Researcher: The target is thioredoxin from a Gemmatimonadota bacterium: MHSGKTLRLRCIFCLTLTSVKLERKKGEGRCDHCSKPVLLDRPIKIVQDDFNETVVNSEIPVLVDFYADWCGPCKMVNPIIDDIAGRKEGELVVIKIDADTAHELMEDMKVTSVPTLLLFKGGEEISRSVGLEPEKIKEMVEHAIT

The starting minibinder is: QKLSREELYPAAAKEIYDIVYSIFQKYGGSGDDDELMDFFEYVAVHVLYAFRRGKLKNEEEIQELLEEAAVKALRR

The two are predicted to dock like this:
Amino acid sequence: MHSGKTLRLRCIFCLTLTSVKLERKKGEGRCDHCSKPVLLDRPIKIVQDDFNETVVNSEIPVLVDFYADWCGPCKMVNPIIDDIAGRKEGELVVIKIDADTAHELMEDMKVTSVPTLLLFKGGEEISRSVGLEPEKIKEMVEHAIT
Amino acid sequence: QKLSREELYPAAAKEIYDIVYSIFQKYGGSGDDDELMDFFEYVAVHVLYAFRRGKLKNEEEIQELLEEAAVKALRR
Repeated sequence: MHSGKTLRLRCIFCLTLTSVKLERKKGEGRCDHCSKPVLLDRPIKIVQDDFNETVVNSEIPVLVDFYADWCGPCKMVNPIIDDIAGRKEGELVVIKIDADTAHELMEDMKVTSVPTLLLFKGGEEISRSVGLEPEKIKEMVEHAIT
Repeated sequence: QKLSREELYPAAAKEIYDIVYSIFQKYGGSGDDDELMDFFEYVAVHVLYAFRRGKLKNEEEIQELLEEAAVKALRR
């Protein structure tokens, strides 16, 4: 019952919202519609419309990064969350949401600047980091995985 | 006659995959697996955003959106 967890993700190839099994081994996830790979060893970009299914309904903790291409400090967050996504594959998923296409969600979540990172566990936000706070991001992740 | 939004979305996604891949090849993508995945992800997010906003009403608008996205995504 504990190793059968799934993650709901939009397949980037066929655009179908699919269930990906969280394997103990490195990411061998596949879309159940088109069979193309779903890579869980890196941050995953989603549209705001998928937030509830991918983040709120997630069976594992989710680190959400609100970013923008014009945001320099956001680029400095990338290597940190890339490392987290790779090292914590199967224990936590890292999601990226482009602030320029997520105005409604950002308003709902009271996100007013980028970068802002939210930690979700059990469908609830349990912590957040605003601005460039590398050590806080790492602490948030370690706390969520315990 | 007209497909529901959910029926149209899956059908459009199949066509979009073929178009996106052909555009990747046309604009000189390196063939690197990571570059291909990044390109598909970039396009998927932009196409889905446009679709949810009702902006993809015919094949011409889809093609124009994908070409525009490809230029932005593959411009180095």

Modeller: All structures and binding outcomes here are predicted by computation, not measured.

Researcher: Binder E59, in helix 3, has no steady target contact. Which way, if any, would E59A move binding?

Modeller: Neither way, by prediction. Alanine makes no steady contact either, so the starting design stays.

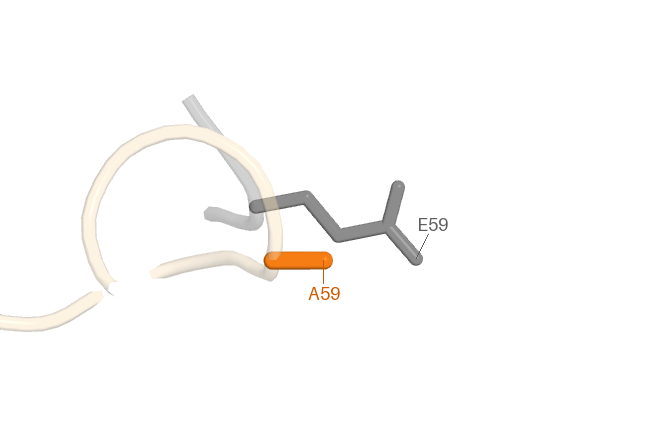
E59A, with no target residue near enough to draw; close-ups show old side chains gray, new ones orange and target residues blue. Throughout, dashed lines are the polar contacts of just the one model drawn; the text goes by what most predictions agree on, which may be fewer bonds.

Researcher: In binder helix 2, F40 rests on target I12 and F13, A44 on I12, and L48 on R10 and V47. Is F40Y with A44L and L48K stronger, weaker or unchanged?

Modeller: Weaker, as modelled, with no reliable pose. Added bulk or polarity may disrupt this greasy patch, but no single mutation can be blamed.

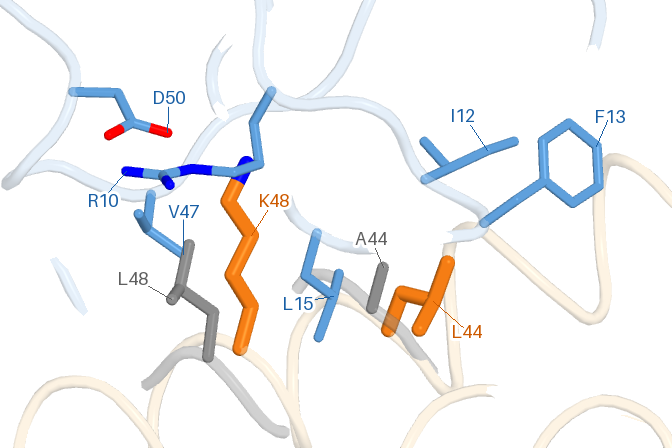
L48K and A44L, laid onto the earlier design's pose, with target R10, I12, L15 and V47.

Researcher: Binder Y17, in helix 1, touches target F13 and K36. Does Y17L with A44I and L48V beat the starting design?

Modeller: No, predicted binding is weaker and the placement uncertain. All three replacements are hydrophobic, so greasiness alone seems insufficient.

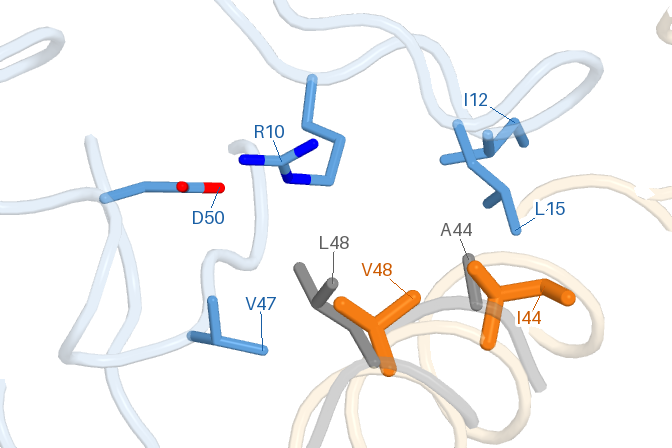
L48V and A44I near target R10, I12, L15 and V47.

Researcher: Would binding suffer from F40L alone, replacing the ring against target I12 and F13?

Modeller: Yes, it is expected to, and no trustworthy pose emerges. Leucine probably fills that space less well than a flat aromatic ring.

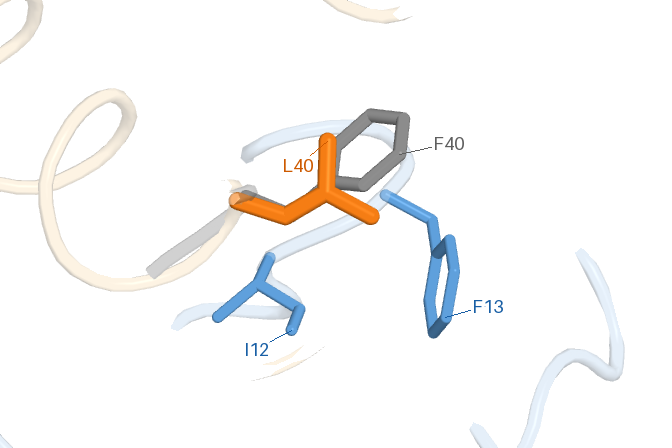
F40L beside target I12 and F13.

Researcher: Binder E41 lies against target I12 and K45 and hydrogen-bonds to the K45 backbone. Where does E41R move binding?

Modeller: Downward in the prediction, with no dependable pose. Arginine may forfeit that hydrogen bond while bringing positive charge toward target K45 and R42.

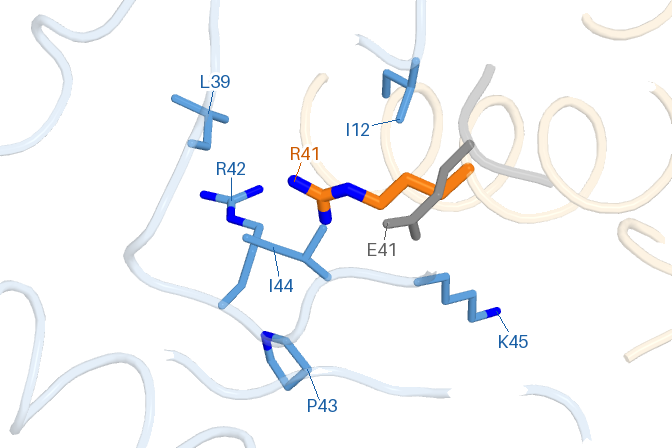
E41R with target I12, R42 and K45.

Researcher: Binder A73, in helix 3, has no steady target contact. Is A73K stronger, weaker or unchanged?

Modeller: Stronger, as predicted, and it becomes the best design so far. The lysine sits near target K45, a like charge, which doesn't explain the gain. The benefit may be indirect: binder V45 now touches target I46, and binder R53 forms a salt bridge with target D49.

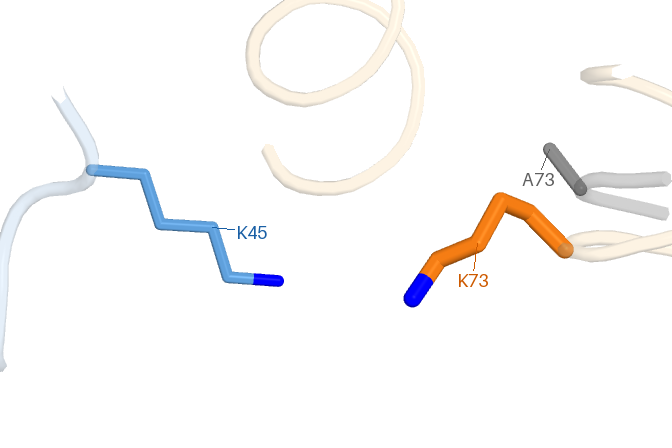
A73K near target K45.

Researcher: Binder A13, in helix 1, only grazes target C14. Does A13R improve on the best design so far?

Modeller: No, it is computed as equivalent and isn't kept. Arginine packs against target C14 and H33 and hydrogen-bonds to H33, but binder R53 loses its bridge to target D49, perhaps cancelling the benefit.

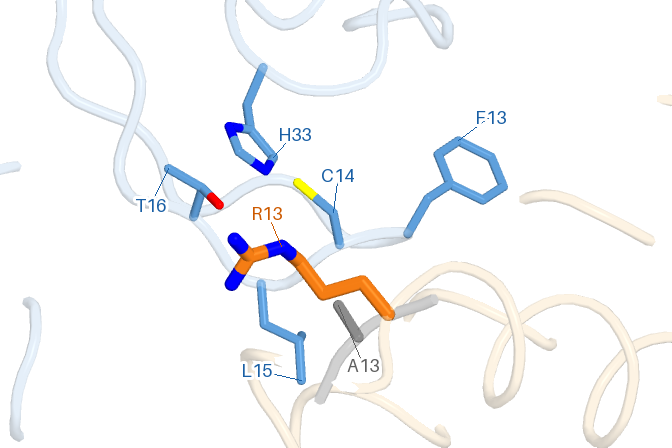
A13R with target C14 and H33.

Researcher: Would F40Y alone, at the contact with target I12 and F13, hurt binding?

Modeller: Yes, the predicted loss is large, and the pose is unresolved. Tyrosine adds only a hydroxyl, suggesting this hydrophobic spot lacks room or a partner for it.

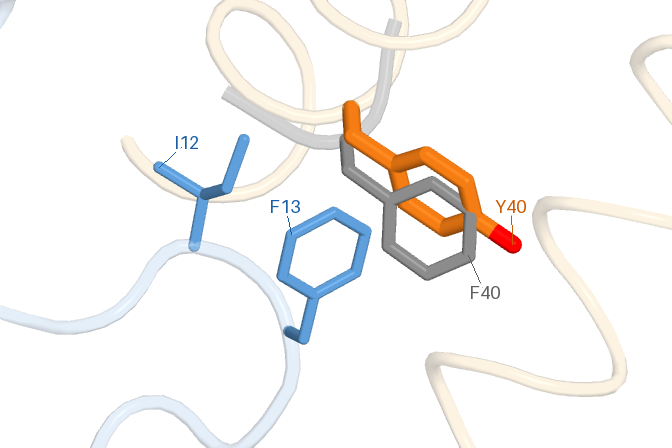
F40Y beside target I12 and F13.

Researcher: Binder E41 holds the target K45 backbone, and both it and A44 touch target I12. Which way does E41Q with A44L go?

Modeller: Sharply downward, as modelled, without a credible pose. Lost charge or added bulk could be responsible; this variant can't separate them.

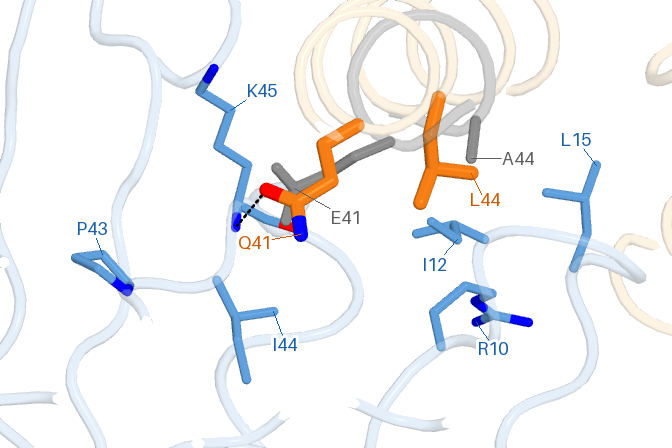
E41Q and A44L with target R10, I12 and K45.

Researcher: Binder A13 skims target C14, M37 in helix 2 covers I12, F13 and L39, and L48 meets R10 and V47. Is A13V with M37F and L48I stronger, weaker or unchanged?

Modeller: Stronger by prediction, so all three carry forward. Valine settles against target C14, phenylalanine keeps methionine's partners, and isoleucine also reaches target L15. Fuller hydrophobic packing is plausible, though the credit can't be divided.

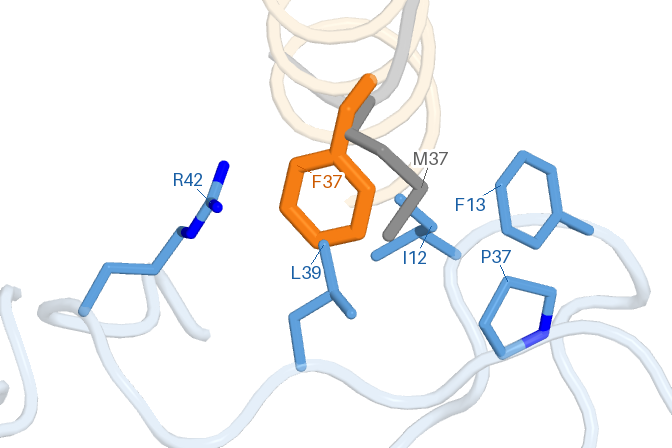
M37F with target I12, F13 and L39.

Researcher: Binder Y17 contacts target F13 and K36. Binder R52, in helix 2, touches target D49 and lies near the like-charged R10. Is Y17F with R52Y a stronger binder?

Modeller: No, it is predicted to be equivalent and is left behind. Phenylalanine keeps both partners, while tyrosine touches target D49 and hydrogen-bonds to R10. Binder K72 loses a salt bridge with target D69, possibly offsetting that.

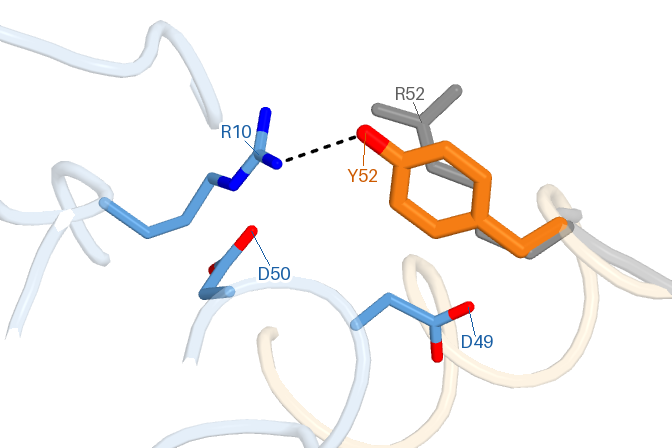
R52Y with target R10 and D49.

Researcher: Would binding suffer if R52N replaced that arginine beside target R10 and D49?

Modeller: No, predicted binding improves, making this the best design so far. Asparagine hydrogen-bonds to target D49, and binder D38 gains a salt bridge with target R42. Relieving repulsion may help, but tyrosine also removed the charge, so asparagine's short polar side chain probably matters too.

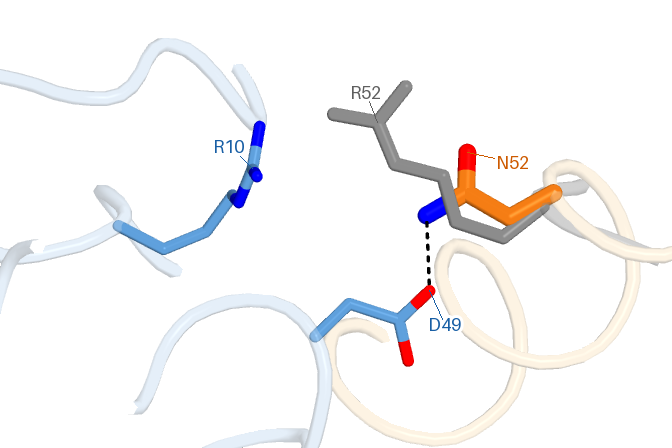
R52N with target R10 and D49.

Researcher: Binder F37 covers target I12, F13, P37 and L39, while I48 meets R10, L15 and V47. Where does F37H with I48M move binding?

Modeller: Upward, as computed, and both are kept. Histidine retains only target I12 and L39, methionine keeps isoleucine's partners, and binder D38 loses its bridge. These contacts don't explain the gain, though flexible methionine may fit more comfortably.

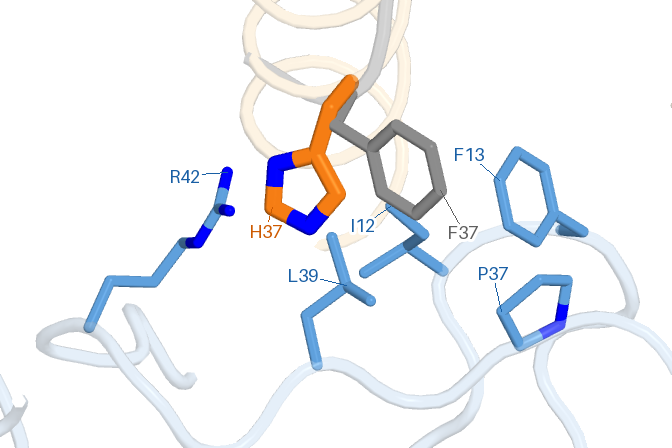
F37H with target I12, F13, P37 and L39.

Researcher: Binder A44 sits against target I12. Is A44L alone stronger, weaker or unchanged?

Modeller: Far weaker in the prediction. Leucine touches target R10, I12 and L15, and binder R53 gains a bridge to target E104. However, binder V45 and Y49 lose target V47, and binder V47 loses target L15. The extra bulk probably props helix 2 away, consistent with the earlier variants that enlarged this position.

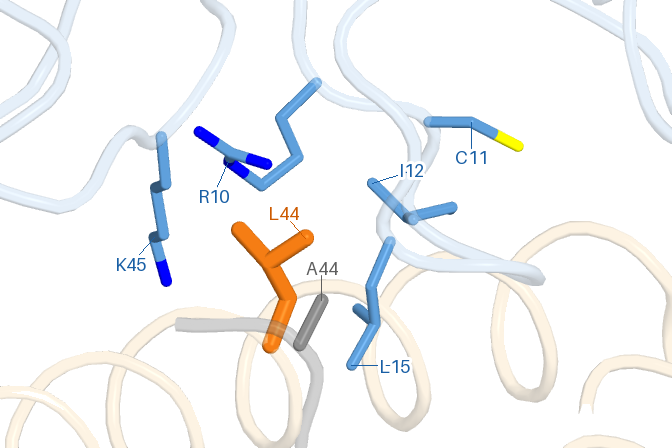
A44L with target R10, I12 and L15.

Researcher: Binder Y17 leans on target F13 and K36, and K72 in helix 3 brushes target D69. Does Y17K with K72R bind more strongly?

Modeller: No, much more weakly, as modelled. Arginine forms a salt bridge with target D69, but the new lysine keeps only target F13, and binder K73 comes near target K45. Swapping a ring for positive charge near target K36 may be costly, though that mutation isn't isolated.

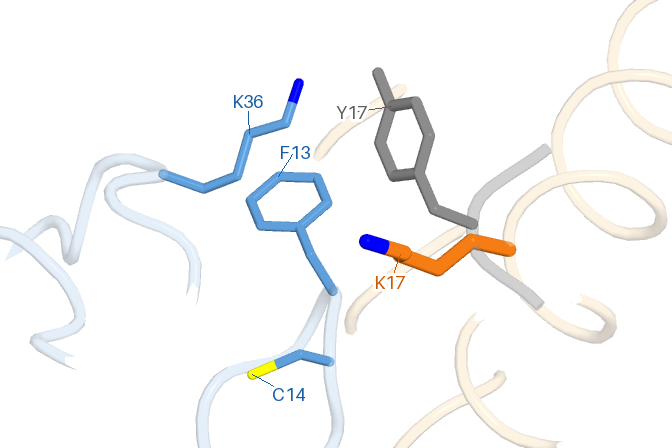
Y17K with target F13, C14 and K36.

Researcher: Binder A12 and F24 in helix 1 and the terminal R76 have no steady target contacts. Would A12V with F24M and R76Q hurt?

Modeller: Yes, predicted binding falls steeply. Glutamine hydrogen-bonds to target D69, valine and methionine stay off the interface, and binder K73 again approaches target K45. The contacts hardly explain such a loss; the binder's own packing may be disturbed.

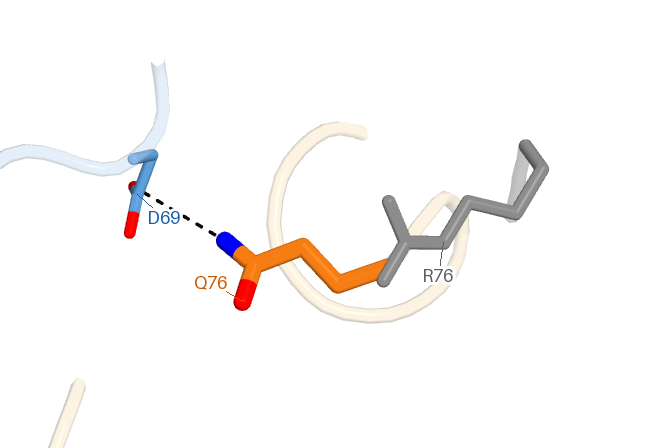
R76Q near target D69, with the old binder laid onto the new pose.

Researcher: Binder Q25, in helix 1, has no steady target contact, F40 meets target I12 and F13, and E41 meets I12 and K45. Which way does Q25L with F40L and E41Q go?

Modeller: Downward, by prediction. L25 stays clear, L40 keeps its partners, and Q41 preserves the backbone hydrogen bond while adding target I44. Binder Y17 loses target K36, and binder K73 nears target K45. F40L is a suspect, having weakened an earlier prediction alone.

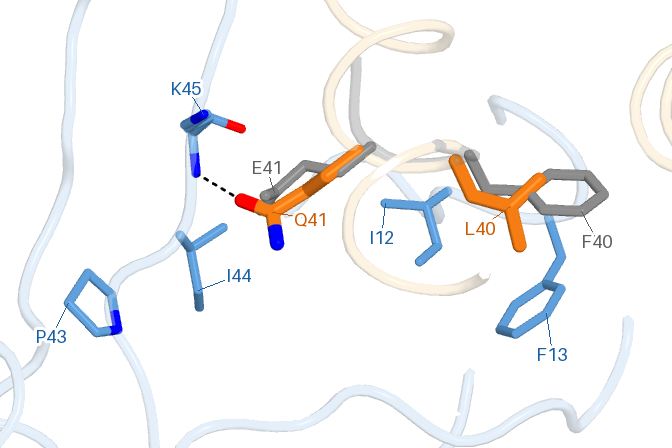
E41Q and F40L with target I12, F13, I44 and K45.

Researcher: Binder S22, in helix 1, makes no steady target contact. Is S22R stronger, weaker or unchanged?

Modeller: Essentially unchanged, as computed, and not adopted. Arginine finds no target partner either.

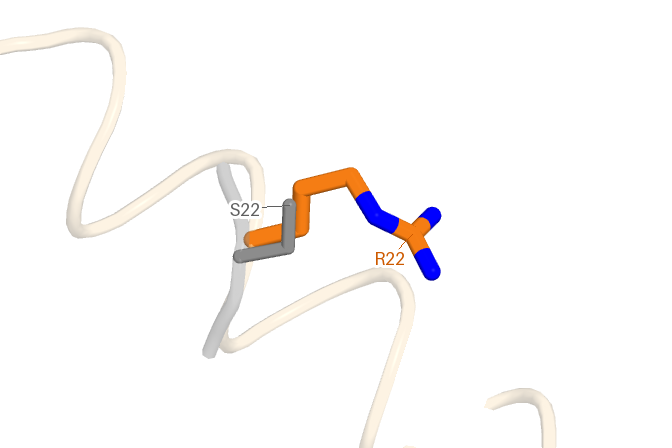
S22R, with no target residue near enough to draw.

Researcher: Binder V13 touches target C14, and Y17 touches target F13 and K36. Does V13R with Y17F beat the best design so far?

Modeller: No, it is predicted to be equivalent and isn't kept. Arginine keeps target C14 and again hydrogen-bonds to H33, while phenylalanine retains tyrosine's partners. Neither that added bond nor the tyrosine hydroxyl seems decisive.

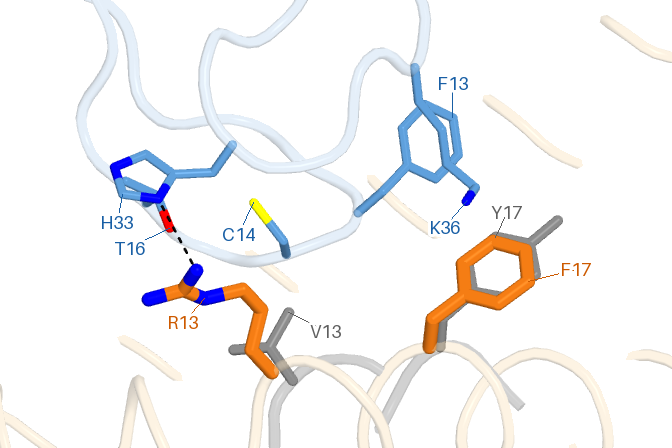
V13R and Y17F with target F13, C14, H33 and K36.

Researcher: Which design is best overall?

Modeller: The one carrying A13V, M37H, L48M, R52N and A73K. Its predicted binding is far better than the start's, with a confidently modelled interface: QKLSREELYPAAVKEIYDIVYSIFQKYGGSGDDDELHDFFEYVAVHVMYAFNRGKLKNEEEIQELLEEAAVKKLRR

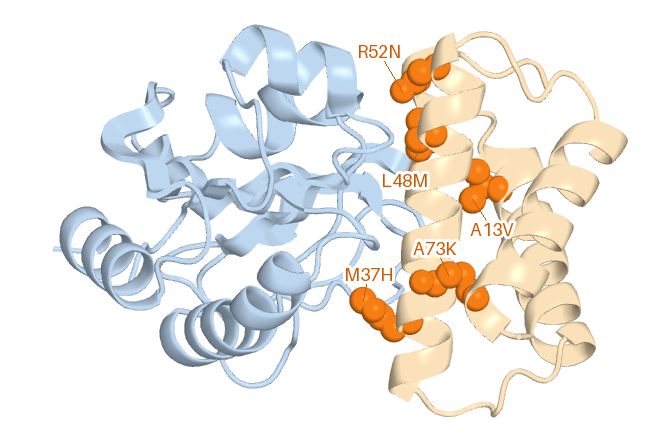
The final complex, with target pale blue, binder pale orange and side chains that differ from the start as orange spheres.

Researcher: What does this target want from a binder?

Modeller: The predictions favor a helix fitted closely over target I12, F13, L15 and V47. On the binder, that means phenylalanine at 40, a small alanine at 44, and glutamate at 41 to hydrogen-bond with the target K45 backbone. Hydrophobic V45, V47, M48 and Y49 extend the packing. Histidine at 37 and methionine at 48 are supported only as a pair.

Around that core, they favor an aromatic ring at 17 and a short, neutral polar residue at 52, with binder D34 and R53 bridging to target R42 and D49. Position 13 tolerates valine or arginine, and lysine at 73 helps for unclear reasons.

They argue against bulk at 44, tyrosine or leucine at 40, and arginine at 41. Extra contacts alone don't ensure a better prediction, and residues away from the interface aren't always safe to change.